Q: Which surface of the target does this 75-residue minibinder cover? The target is a bacterial deazaflavin-dependent oxidoreductase of the nitroreductase family.

Target: MAMAKLKRALEEVEITVTGRRSGRDRSLLVWFVQEDDRLFLLPLKGTDTEWYRNVLKTPTIRLAAGGAEATATATPTTDPARVSEVVEKFRTKHGADVARYYEKFDAAVEVPLA

Starting binder: SRERREFYIRAFKELREKLKERGLSDEKIDEIIDFLKSALEKGDREGFLEKLRELRDQNPGISALAAEILLDEPD

Predicted starting complex, target first:
Amino acid sequence: MAMAKLKRALEEVEITVTGRRSGRDRSLLVWFVQEDDRLFLLPLKGTDTEWYRNVLKTPTIRLAAGGAEATATATPTTDPARVSEVVEKFRTKHGADVARYYEKFDAAVEVPLA
Amino acid sequence: SRERREFYIRAFKELREKLKERGLSDEKIDEIIDFLKSALEKGDREGFLEKLRELRDQNPGISALAAEILLDEPD
């Protein structure tokens, strides 16, 4: 089943990325926002986040939530305007906790779902 | 290794601080930390991720925070 639309009530998606040195799968749960066929992620420690750095080398990402699964190509960005747009989407969905959750906001990842 | 051990020491310290900021009691925080340490010691990564999914069902939002702090290991 395509991951084109996840339930809006879900807060977390399991992502799987490829380790940039080891080549091994690395899975973890992260917050997300989905709008139509696009999924947005924020790395906890911005550009210092390991899964973000892994995506920079191998942008293939596997996503799983609510019994659905998809593989897609992630589009990372450090453009401040693009990052700010994603942060606002996170504030809309997750509320005031966004400011406490993330160490810094210098990167974001967009995942077009097919 | 020393790098990996130091990572987990810092990661659990960071997680404890974040849980305090969310207003959890010391008893609840100790329970969560002990649960995750036990799961991590026993587990391959997939088993630990399964335990985090169980935590998610009872404590929404905490499991992703814990996962991103504890499972985002240096590669």

A: It covers the target's strand from R26 to W31, the R20–S22 loop, and patches around E12, W51 and Y101. All structures and outcomes here are computed predictions, unconfirmed by experiment.

Q: Does R45F/A67V/D75Y improve complementarity with the target?

A: No, predicted binding worsens sharply, and the mutant cannot be placed reliably. Binder D75 originally hydrogen-bonds to the target's R20–S22 loop and pairs with target R26. Tyrosine probably suits that basic site poorly, though the other mutations may contribute.

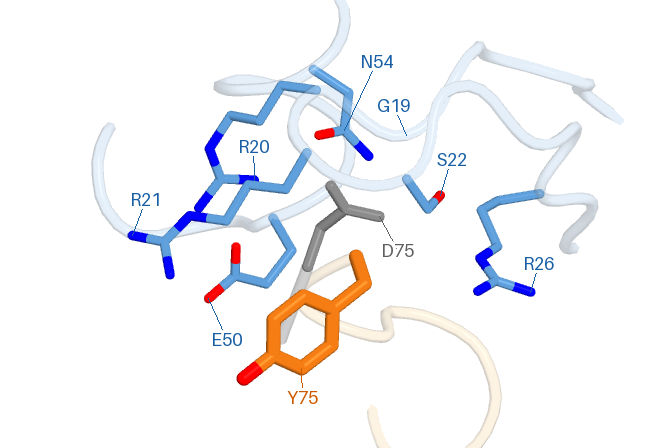
D75Y near target R20, R21, S22 and R26, with the old side chain gray, the new one orange and target residues blue. Dashes in these pictures mark polar contacts in a single prediction; the discussion ignores those that don't recur across predictions.

Q: What would you expect from E14L/E68K/D72S?

A: Expect much weaker binding, with no dependable pose. Three binder acids go together: E14, paired with target K45; E68, hydrogen-bonded to target L44 and W51; and D72, bonded to the target's E50–W51 backbone. Any of these losses could matter.

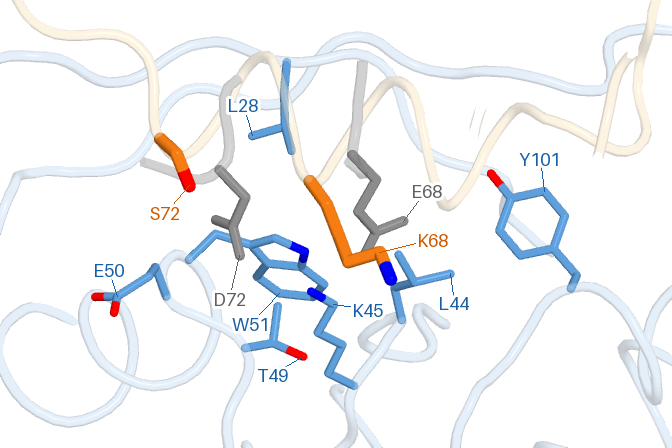
E68K and D72S overlaid on the earlier pose, near target L44, E50 and W51.

Q: Would G61D/L65P/A67S be expected to raise or lower binding relative to the starting design?

A: Raise it, most likely, making this mutant the incumbent. Binder L65 meets only target Y101, whereas proline nestles against target W31, Y101 and Y102. Its ring may suit that aromatic patch, but its share is not isolated. Binder D61 and S67 form no lasting contacts here.

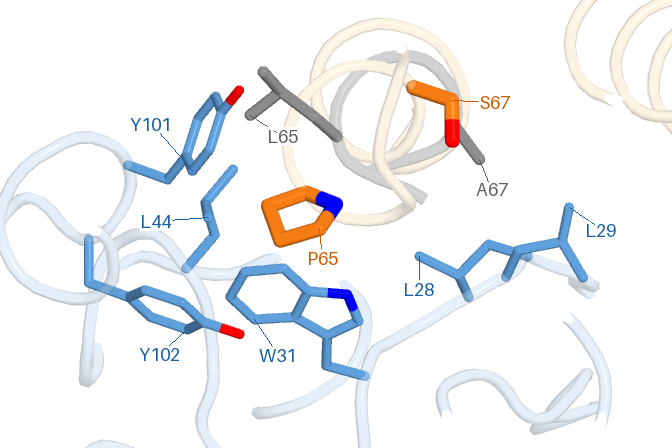
L65P and A67S beside target L29, W31, Y101 and Y102.

Q: Does E46Q improve the fit?

A: Yes, predicted binding improves, and the mutation stays. The binder's glutamate has no regular partner, while glutamine hydrogen-bonds to target E14. A neutral donor plausibly suits that acid better than another acid does.

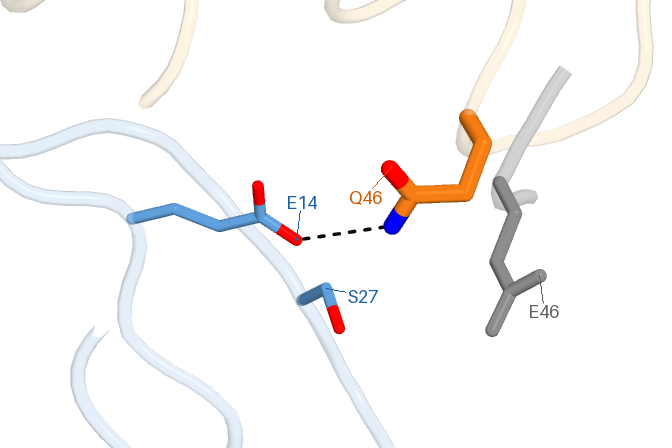
E46Q beside target E14 and S27.

Q: What should happen with K18Q/D61K/D72E?

A: Expect far weaker binding. In the incumbent, K18 bonds to the backbone of target R100, and D72 to that of target E50 and W51. Glutamate may be too long for the latter site, but with three mutations and no trustworthy pose, the cause is uncertain.

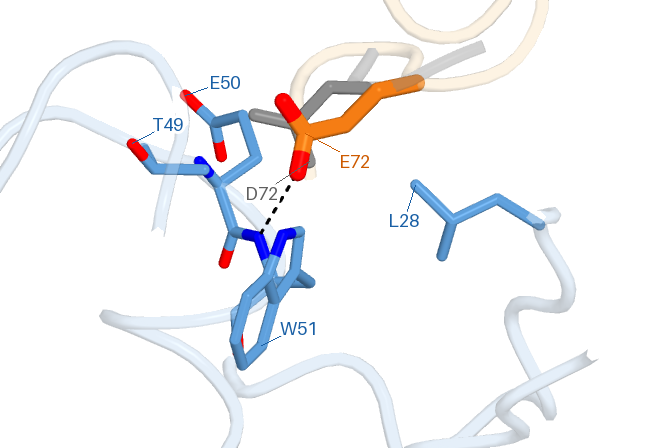
D72E near target T49, E50 and W51.

Q: Is A64P predicted to raise or lower binding?

A: Probably neither, so alanine stays. Both side chains rest against target E12 and W31, and proline's loss of contact with target V30 carries no evident net cost.

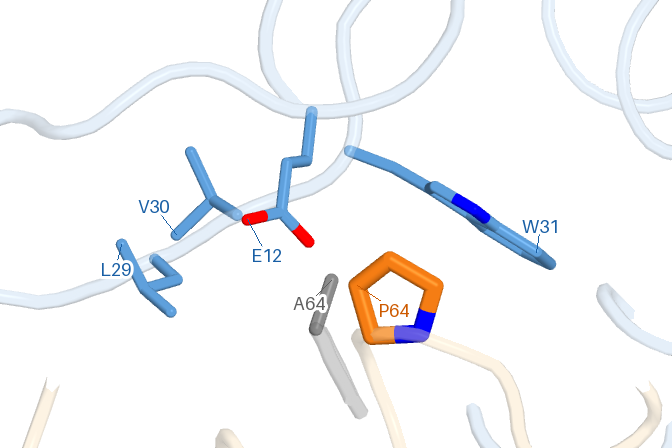
A64P among target E12, V30 and W31.

Q: Does R56Y make the interface more complementary?

A: No, modelled binding worsens. Tyrosine lies against target R8, E12 and L29 but gives up arginine's salt bridges to target E11 and E12. The ring's packing apparently fails to offset what is lost.

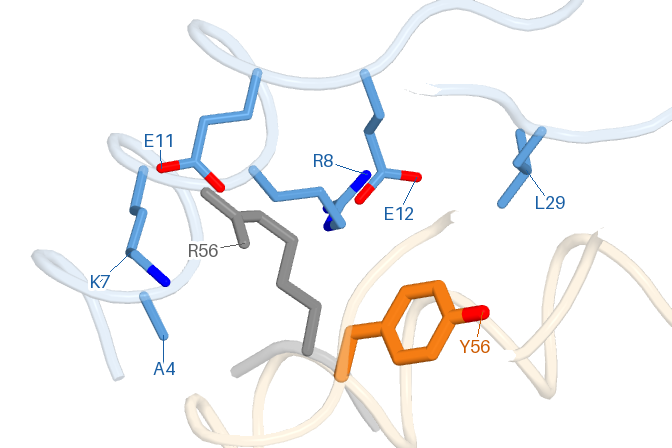
R56Y near target R8, E11, E12 and L29.

Q: What would you expect of R22Y/R45H/R53Y?

A: Expect weaker binding, probably. Binder positions 22 and 53 lose salt bridges to target D97 and E14 respectively, and position 45 lets go of target S27. Lost charge pairing is a plausible cause, though no single mutation can be blamed.

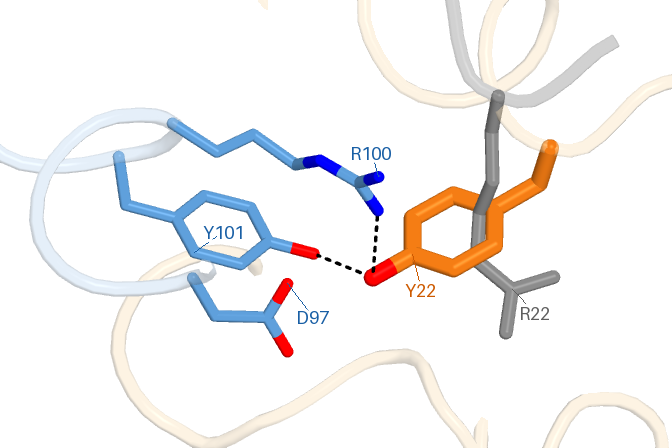
R22Y near target D97, R100 and Y101, with the old binder overlaid on the new pose.

Q: Against the incumbent, would I62F/E68M/L71Y be expected to raise or lower binding?

A: Lower it greatly, most likely. Methionine touches target V30 but cannot reproduce the glutamate's hydrogen bonds to target W51 and the L44 backbone. Tyrosine only grazes target L28, where leucine sits closely, and phenylalanine finds no partner. The missing hydrogen bonds may be part of the cost.

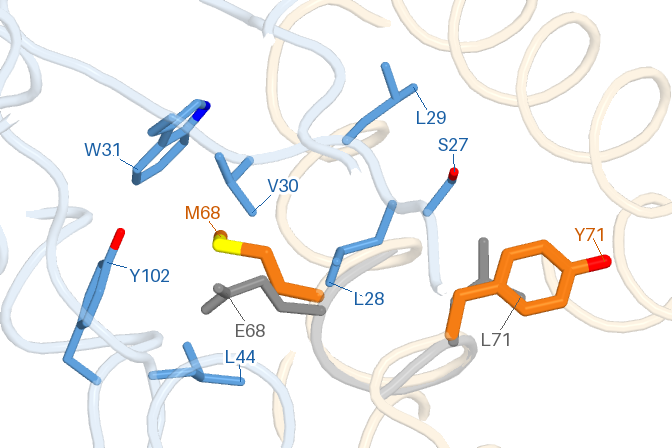
E68M and L71Y near target L28, V30 and L44.

Q: Does R53Q improve complementarity?

A: No, computed binding worsens. Glutamine keeps the contacts with target R8 and L29 but loses the salt bridge to target E14, suggesting that the positive charge matters.

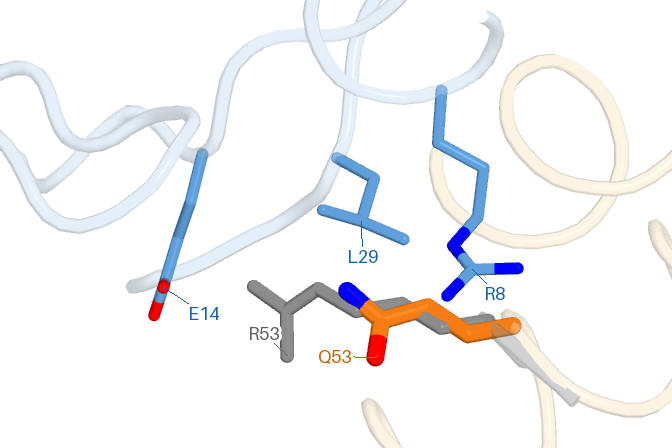
R53Q beside target R8, E14 and L29.

Q: What should D57R do?

A: Expect roughly unchanged binding, so the incumbent stands. The aspartate's salt bridge to target R8 disappears, and arginine gains no stable contact. That pairing seems to contribute little.

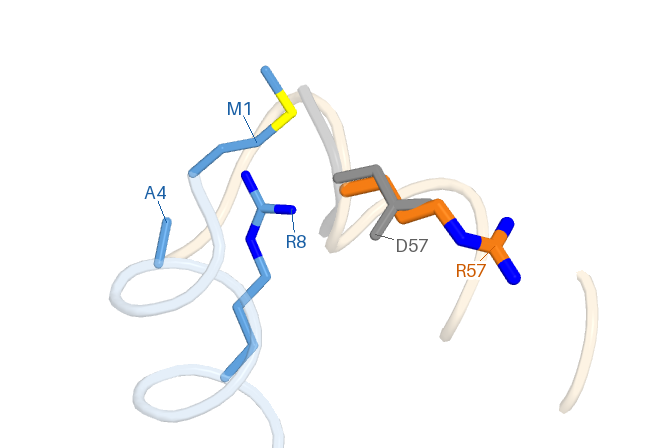
D57R near target M1, A4 and R8.

Q: Would R22K move predicted binding up or down?

A: Up, most likely, and it is carried forward. Lysine keeps the salt bridge to target D97 and the packing against target R100, while dropping arginine's contacts with target Y101. Binder D75 also gains a backbone hydrogen bond to target E50, but these shifts do not clearly explain the gain.

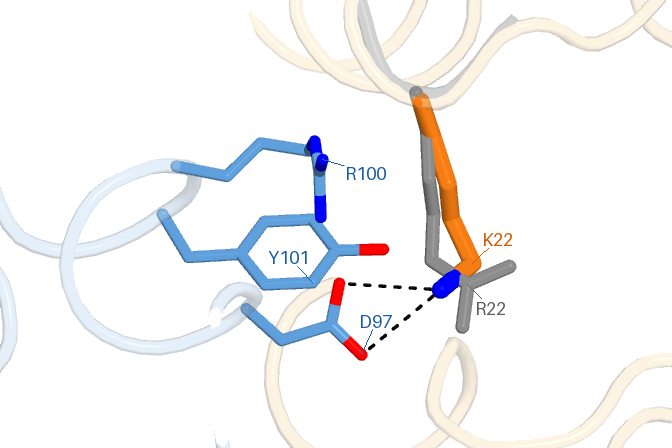
R22K beside target D97, R100 and Y101.

Q: Does P60E/P74K/D75W improve the fit?

A: No, predicted binding falls steeply, and no reliable pose emerges. The prolines have little contact with the target, though they may shape the binder's loops. Tryptophan removes the carboxylate held by the target's R20–S22 loop and R26, a likely but unisolated cause.

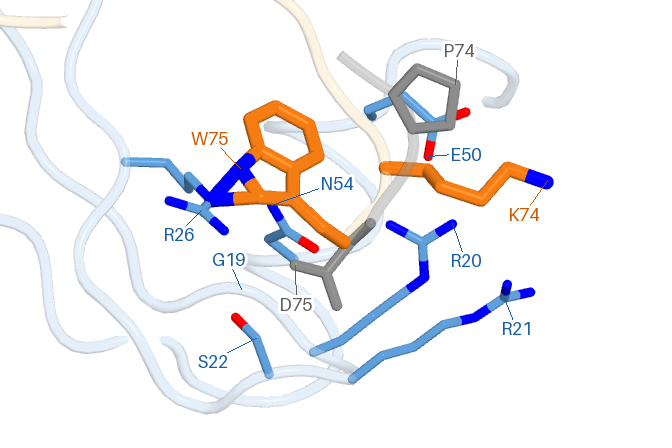
D75W and P74K near target R20, R21, S22, R26 and E50.

Q: What would you expect if E73W were applied?

A: Expect much weaker binding, probably. Tryptophan leans on target R26 where glutamate forms a salt bridge, and binder Q46 loses its bond to target E14. The target's arginine seems to prefer an opposite charge to a ring.

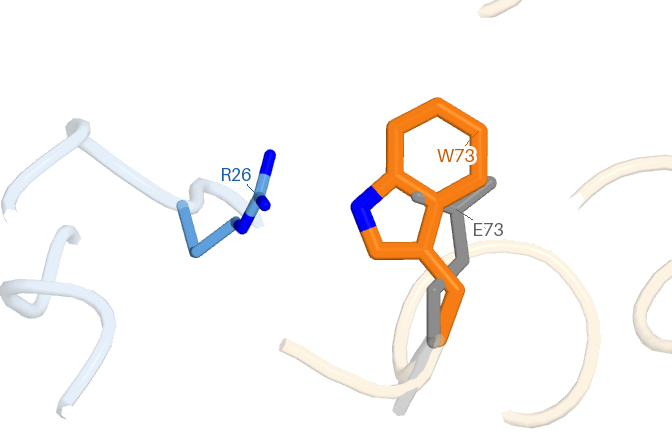
E73W beside target R26.

Q: Is L49I/R56G/I62V predicted to raise or lower binding?

A: Raise it, most likely, and all three mutations are kept. Binder L49 touches target E14, while isoleucine also reaches target S27 and L29. Valine only brushes target Y101. Glycine gives up the salt bridge to target E12, so binder R56 is dispensable in this combination. Broader packing on the strand may explain the gain, but the mutations share the credit.

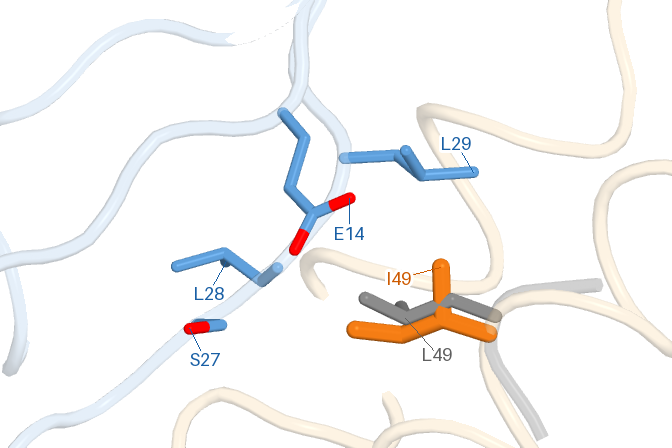
L49I against target E14, S27 and L29.

Q: Does K22Y improve complementarity?

A: No, predicted binding worsens, so lysine stays. Tyrosine still rests on target R100 but cannot form the salt bridge to target D97, which points to a preference for positive charge.

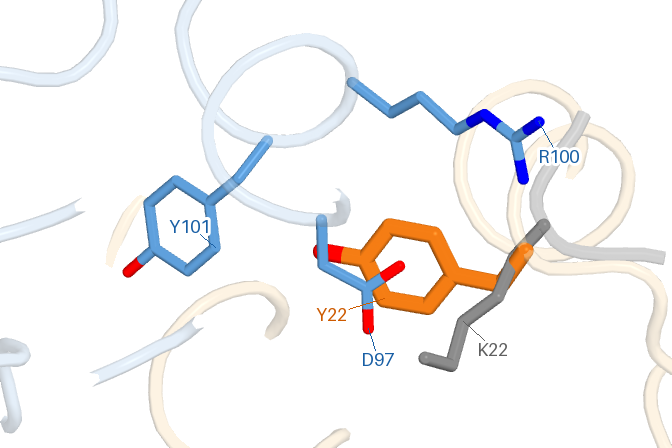
K22Y beside target D97, R100 and Y101.

Q: Which design is best overall?

A: The one carrying R22K/E46Q/L49I/R56G/G61D/I62V/L65P/A67S. It has a confidently modelled interface and is predicted to bind far better than the start.

Final binder: SRERREFYIRAFKELREKLKEKGLSDEKIDEIIDFLKSALEKGDRQGFIEKLRELGDQNPDVSAPASEILLDEPD

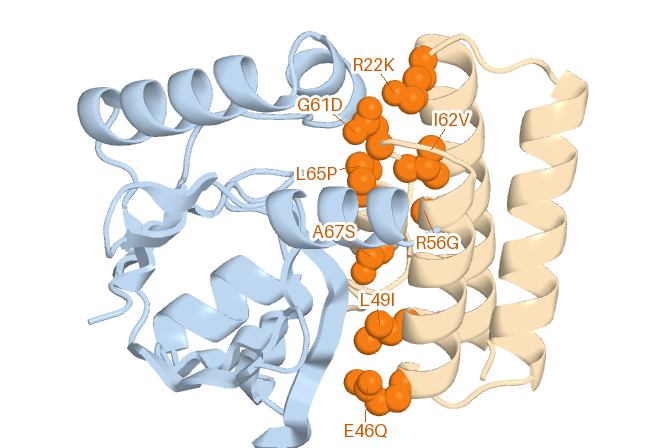
The final complex, with the target pale blue, the binder pale orange and side chains that differ from the start as orange spheres.

Q: What does this target want from a binder?

A: The predictions favor matched charges and hydrogen bonds at particular sites. Single mutations support binder K22 facing target D97, binder Q46 and R53 facing target E14, and binder E73 facing target R26.

Combined mutations suggest, less firmly, keeping binder E68, D72 and D75, whose carboxylates bond to the target's backbone. They also favor compact nonpolar packing, with binder I49 on the target's strand and binder P65 against target W31 and Y101.

The predictions argue against aromatic replacements at binder positions 22, 56 and 73, and probably 75, and against stripping the binder's acidic tail. Binder positions 57 and 64 tolerate the replacements tried.